A phenylalanine stood midway along the strand where the binder met its target, a type 1 glutamine amidotransferase-like domain-containing protein from Streptococcaceae. Every structure described here was computed, and every judgement of binding was inferred from those structures rather than measured.

The target sequence was: MVRKLFLTSYFKEVATFLPEFAGELYEKKIVFIPTASNVEKVNFFVNSGKKALENLGAIVDVLDLSTANEKEMKAKIADNDIIYVTGGNTFFLLQEMKRTGADILIKNAINSGKIYIGESAGAIITAPNIEYISSMDSIKKSPQFK

The starting minibinder, 75 residues long, was: DDAVKAFFAGGGFALALVLEVSERMSREERERLRRELRRLFSRVPPDDREARAIEAAAEDAIENGEPNFFDDDDD

The two are predicted to dock like this:
């Protein structure tokens, strides 16, 4: 099965390239997961990313893993065409994905052909070993300037 | 060649990496994608930690034919 990933450092500035990969986004339903930003003081990129998707014509369906119940989480991941995970605190995002089981649901959705869009922490979390990146001290410094 | 692409915007501050991978890719196809990824990221400074982390995530997805989400595997 082909897995389709759009991994970005700052989605707003590259959003216009998404249609080249994903096709027309008009009325495409996107589950938008801003959970990584919950513990961050600076989060302007969350709203910027959401608006960029809407400007492309997409219908954004917000899902916060920290507050959603299991039924809501399963429904929104199943019912949307595209999965978008925002930046923020990578370790917090991983914690909430593992706690809720969203990591498994999202992986299965990607394996079924849904496009995954990951911004910053959302891109990095797709790797198998954040400890390697964390030991280089770069991830903690990079998110702080966002 | 369409399986990995990179876009740079905002004077180089923003990048997007577009990646299509499959478990069915041969070793030769994976090697070709890895070489192309390295070529696309050759313009990225070595100390751009976020871009390098994105590159690393892509290398892993090419190797495995799928993203891992920090998966605890049984190997």
């Amino acid at each position: 099965m082909v897995r389709k990933l759009f991994l970005t450092s700052y989605f707003k500035e590259v959003a216009t390239f998404l249609p080249e990969f994903a096709g027309e986004l008009y009325e495409k339903k996107i589950v938008f997961i801003p959970t990584a930003s919950n513990v961050e003081k600076v989060n302007f990129f969350v709203n910027s990313g959401k608006k960029a998707l809407e400007n492309l014509g997409a219908i954004v369906d917000v899902l916060d893993l920290s507050t959603a119940n299991e039924k809501e989480m399963k429904a929104k991941i199943a019912d949307n065409d595209i999965i978008y995970v925002t930046g923020g605190n990578t370790f917090f995002l991983l914690q909430e994905m593992k706690r809720t089981g969203a990591d498994i649901l999202i992986k299965n959705a990607i394996n079924s052909g849904k496009i995954y869009i990951g911004e910053s922490a959302g891109a990095i979390i797709t790797a198998p070993n954040i400890e390697y990146i964390s030991s280089m001290d770069s991830i903690k410094k990079s998110p702080q300037f966002k | 060649d369409d399986a990995v692409k990179a876009f740079f915007a905002g004077g180089g501050f923003a990048l997007a990496l577009v990646l299509e991978v499959s478990e069915r890719m041969s070793r030769e196809e994976r090697e070709r994608l890895r070489r192309e990824l390295r070529r696309l990221f050759s313009r990225v400074p070595p100390d751009d930690r976020e871009a390098r982390a994105i590159e690393a995530a892509a290398e892993d997805a090419i190797e495995n034919g799928e993203p891992n989400f920090f998966d605890d595997d049984d190997d």

That phenylalanine was the target's F6. The binder's second strand paired with the target strand running from R3 to T8, its second helix lay against target A123, I124 and A127, and a loop carrying binder F69 and F70 ran alongside target I125 to P128. All mutations were made in the binder, and each variant was built on and compared with the current lead, initially the starting design.

The first variant, A9N, R49T, A57M and N68W, was far less likely to bind, by the model. In the second helix, M57 extended the alanine's contact with target A127 to L7 and P128, while loop residue W68 kept the backbone bond to target T126. The pose shifted, however, and binder L15 lost its backbone pairing with target S9, possibly because the added bulk displaced the strand.

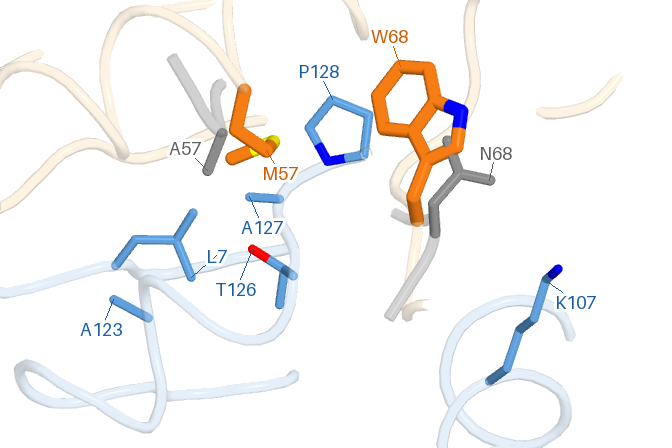
N68W and A57M near target L7, T126, A127 and P128, with old side chains gray, new ones orange and target residues blue. Only one of the repeated predictions is pictured each time, with dashes for its possible hydrogen bonds; the text counts only contacts that most of the models share.

F7L, A16I, P67D and N68V together were predicted to be harmful. The binder shifted, and strand residue I16 exchanged target V14 for F21. In the loop, D67 gave up the proline's contacts with target R3, L5, I110 and T126, and V68 lost the bond to T126. A charge probably suited this largely nonpolar patch poorly.

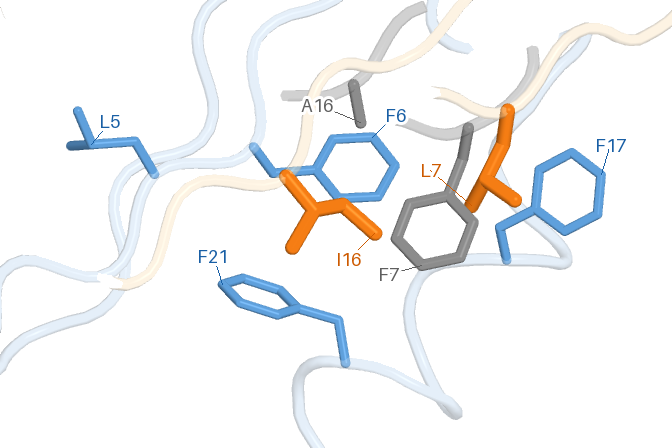
A16I and F7L near target F6, F17 and F21, with the old binder laid onto the new pose.

Computed binding also went down with the loop mutations E66P and D71Y. Although P66 touched target K107 and N111 as well as R3, Y71 made no lasting contact where the aspartate had formed a salt bridge with K107. Removing two acids beside basic target residues may have outweighed the new packing.

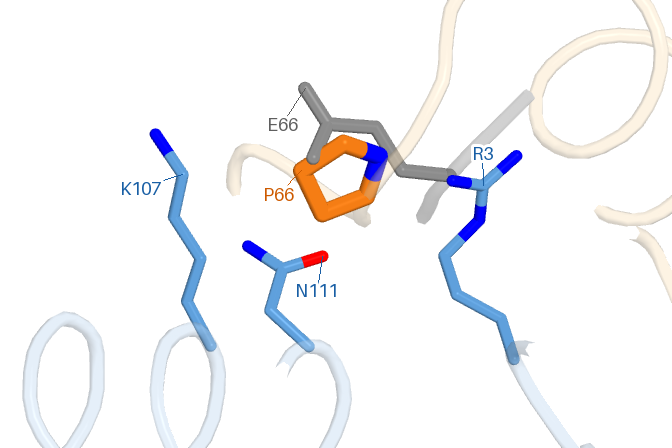
E66P with target R3, K107 and N111.

The pair F13Y and A16R, in the second strand, was computed to be highly unfavorable. Y13 lost the backbone hydrogen bond to target S9. R16 reached target F17 in addition to the alanine's partners, F6 and V14, but this placed a long, charged side chain among hydrophobic ones, a plausible cost.

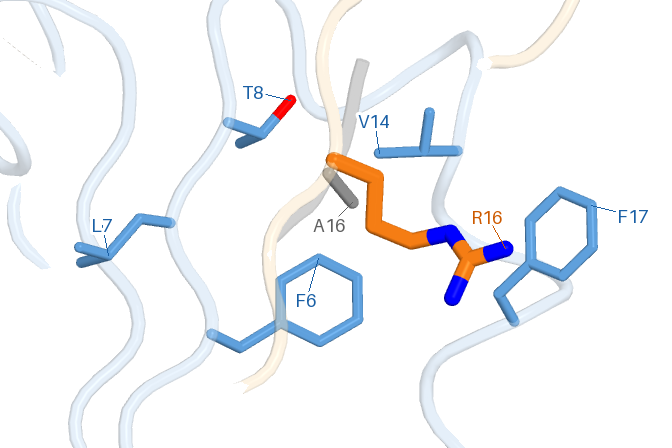
A16R with target F6, V14 and F17.

With A61V and N68S, computed binding went up. V61, in the second helix, only grazed target L5 and T126, and S68 preserved the asparagine's contacts with T126 and P128. Nearby, binder E66 gained a hydrogen bond to target N111, and binder F69 gained contact with M97 and a backbone bond to K98. The loop may therefore have settled more snugly, and this variant became the current lead.

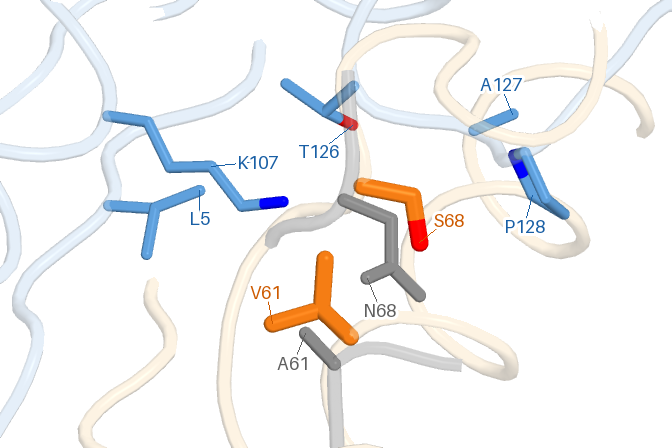
N68S and A61V near target L5, T126 and P128.

E23D, R49Q, E55R and E66R made the design less likely to bind, by the model. D23 kept a salt bridge with target R3, and helix positions 49 and 55 had no stable contact before or after. The likeliest cause was R66, which replaced a salt bridge to R3 with a like charge and lost the bond to target N111.

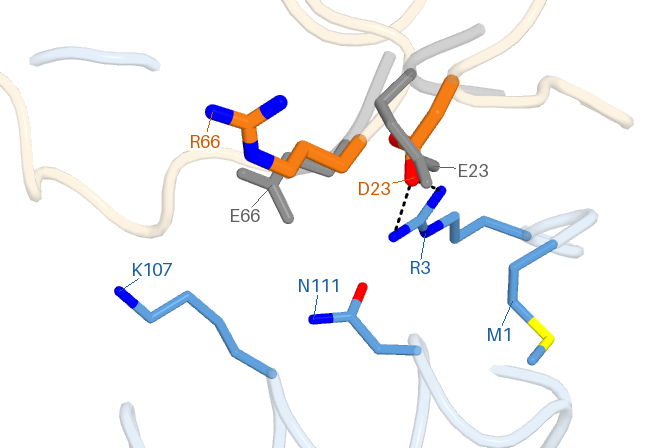
E66R and E23D near target R3 and N111.

The combination of R24W, E50L, A53W and A56M was predicted to be harmless but no help, and was not kept. Along the second helix, W53 reached beyond target I124 to M136, S138 and I139, and M56 engaged Y132 and M136. L50 gained I124 but forfeited the glutamate's hydrogen bond to target S120. This face seemed to accept bulk without rewarding it.

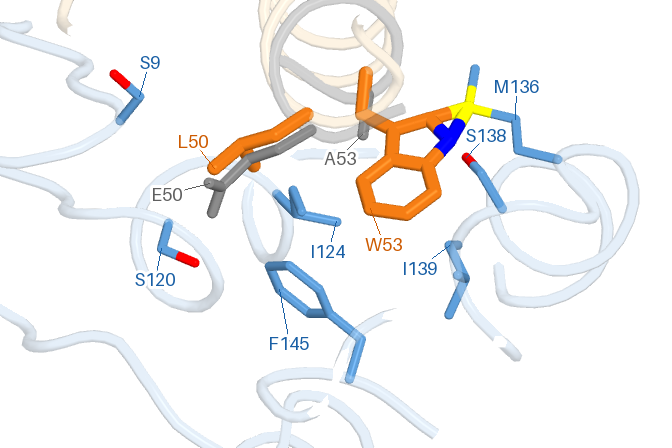
E50L and A53W near target S120, I124, M136 and I139.

Computed binding fell sharply with F13S, A14F, L19F and P67I. The new strand phenylalanines added contacts, F14 with target Y10 and P143, and F19 with L5 and L7. I67 retained the proline's partners, but its neighbours suffered: binder S68 lost its backbone bond with target T126, and E66 its links to R3 and N111. The rigid proline may have been holding the loop in shape.

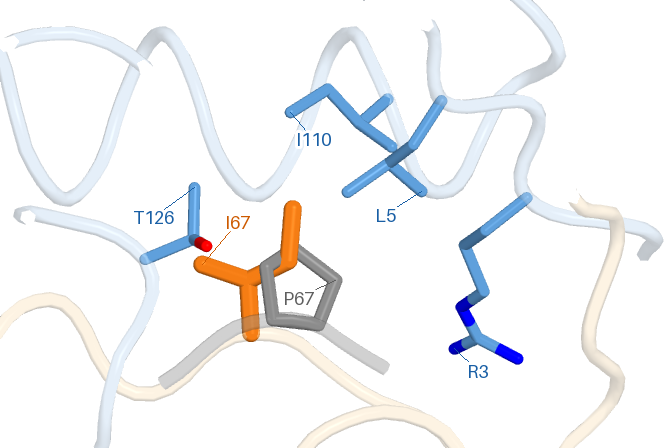
P67I with target L5, I110 and T126.

L19N, F70L, D73E and D74M were computed to be unfavorable as a group. The backbone pairing at position 19 moved from target L5 to R3, and binder L15 lost its pairing with S9, suggesting that the strand had slipped. L70 kept the phenylalanine's backbone bonds but lost side-chain contact with target I125 and A127. Neither E73 nor M74 held on to the target.

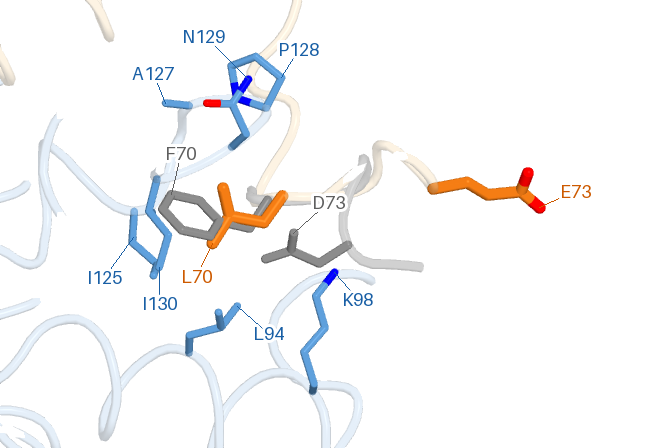
F70L and D73E near target L94, I125, P128 and I130.

A16K with F69N was predicted to be very harmful. K16, like the earlier arginine, brought a charge against target F6, V14 and F17. N69 hydrogen-bonded to the backbone of target I125 but left M97, I106, I110 and Y116, which had surrounded the ring, and the pose shifted. Either mutation could have spoiled a hydrophobic fit.

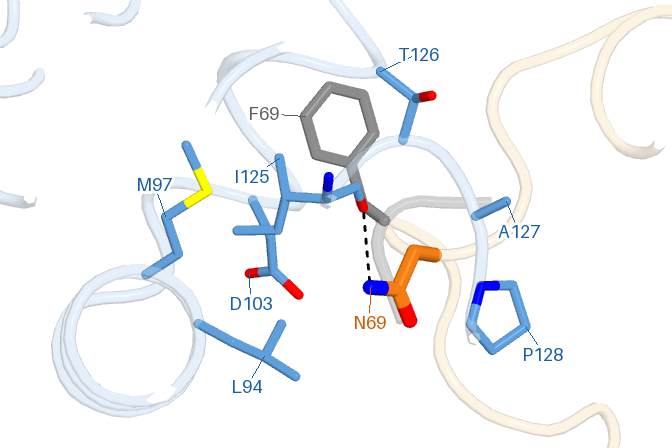
F69N with target M97, I125, T126 and P128.

A variant carrying K5R, A14I, L15V and V18T was more likely to bind, by the model. R5, in the first strand, formed a salt bridge with target E20, whereas the lysine had made no consistent contact. I14 added target Y10 to the alanine's contact with E13, and V15 and T18 preserved the existing interactions. Since β-branched residues favor strands, these three may have steadied the pairing. All four mutations were carried into the new lead.

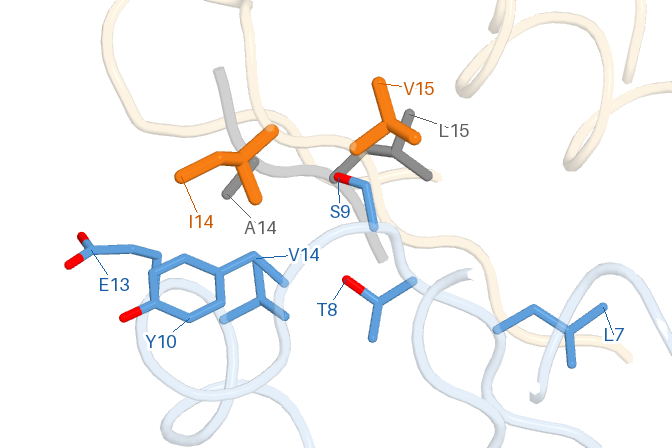
L15V and A14I near target T8, S9, Y10 and E13.

E20S, V21P, E23P and D60E lowered computed binding. Proline has no amide hydrogen to donate, and P21 lost the backbone pairing with target R3, while P23 lost the salt bridge to it. S20 left target K4 and F21, and E60, in the second helix, traded P128 and Y132 for A127. The pose moved, probably because this end of the strand had come loose.

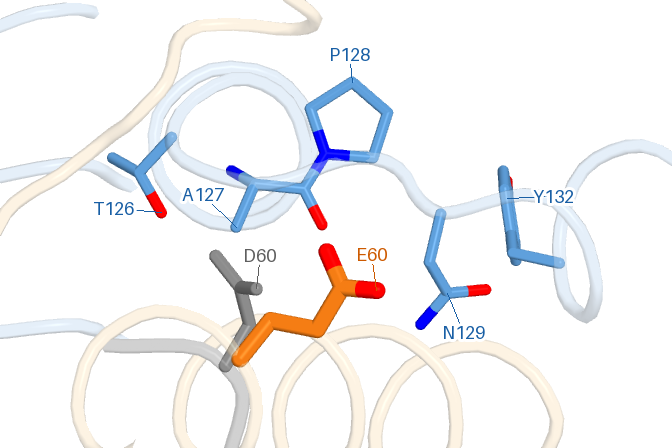
D60E with target A127, P128 and Y132.

The set V15Y, L19E, F69L and D72V was computed to be strongly unfavorable. The binder could not be placed reliably, so no new contacts could be read. In the lead, positions 15 and 19 had paired with the target strand, F69 had filled its hydrophobic pocket, and D72 had bonded through its backbone to target P128.

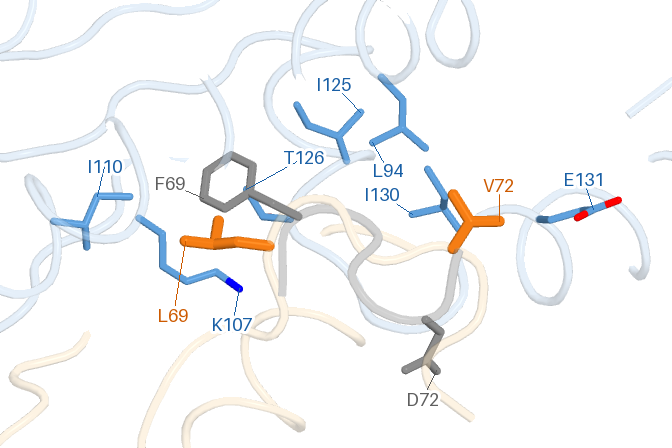
F69L and D72V near target I110, I125, T126 and I130.

Computed binding was essentially unchanged by E20T and E66Q, and the lead stood. Binder T20 merely brushed target K4 and F21, which the glutamate had lain against, and Q66 kept the hydrogen bond to target N111. Neither negative charge therefore appeared essential.

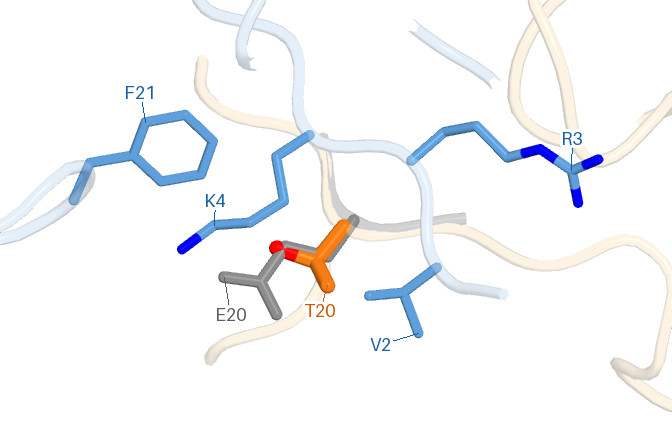
E20T with target K4 and F21.

D2Y and F7Y were predicted to be neutral and were not retained. Y2 made only glancing contact with target V2. Y7 stayed against target F17 and added a hydrogen bond to target E20, but binder R5 lost its salt bridge to that same glutamate, so the two effects may have cancelled.

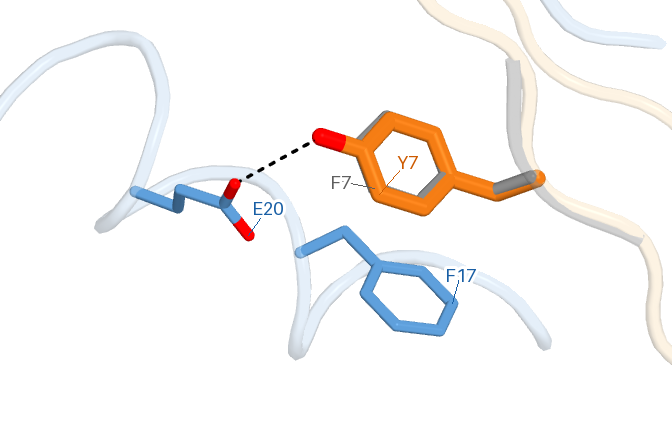
F7Y with target F17 and E20.

A16S, L19M, E20D and F69L left the design much less likely to bind, by the model. The polar S16 lost target F6, although M19 added contacts with L5 and L7. L69 no longer reached target M97, I110 or Y116 and lost its backbone bonds to K98 and T126, while binder F70 lost its bond to A127. Leucine, though hydrophobic, seemed an inadequate substitute for the ring.

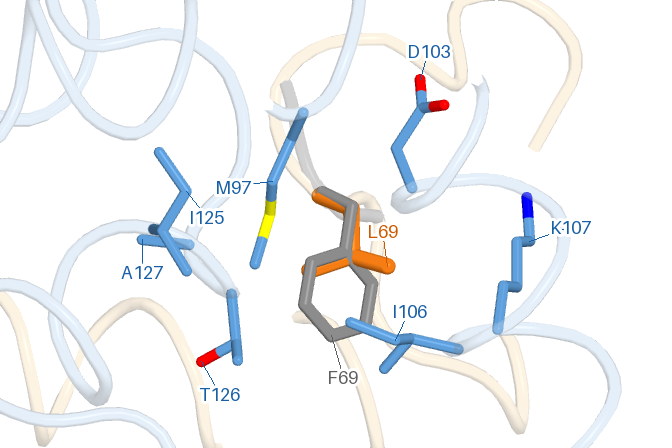
F69L with target M97, I106, I125 and T126.

The best design overall thus carried K5R, A14I, L15V, V18T, A61V and N68S. It had a confidently modelled interface and was predicted to be far more likely to bind than the start.

Its sequence was: DDAVRAFFAGGGFIVALTLEVSERMSREERERLRRELRRLFSRVPPDDREARAIEAAAEDVIENGEPSFFDDDDD

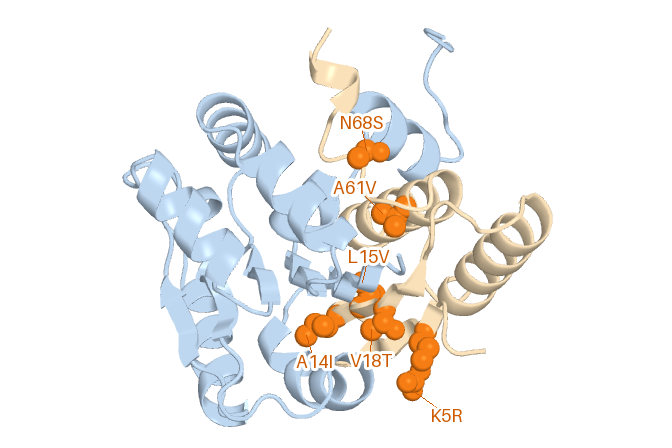
The whole final complex, with the target pale blue, the binder pale orange and side chains that differ from the start as orange spheres.

Because mutations always came in groups, the preferences of individual positions remained inferences. The predictions favored an unbroken binder strand from position 15 to 21, paired with target R3 to S9, with β-branched residues at 14, 15 and 18, leucine at 19, and a small, nonpolar alanine at 16 against target F6 and V14. In the loop, they favored proline at 67, a small polar residue at 68, and phenylalanines at 69 and 70, facing target I106, I110 and Y116 and target L94, I125 and I130 respectively. Around these anchors, the favored design set binder R5 against target E20, and binder E23 and D71 against target R3 and K107, with valine at 61 beside target L5. The changes to avoid, by the same predictions, were charge or bulk at 16, a smaller side chain at 69 or 70, proline in the paired strand and a positive charge at 66.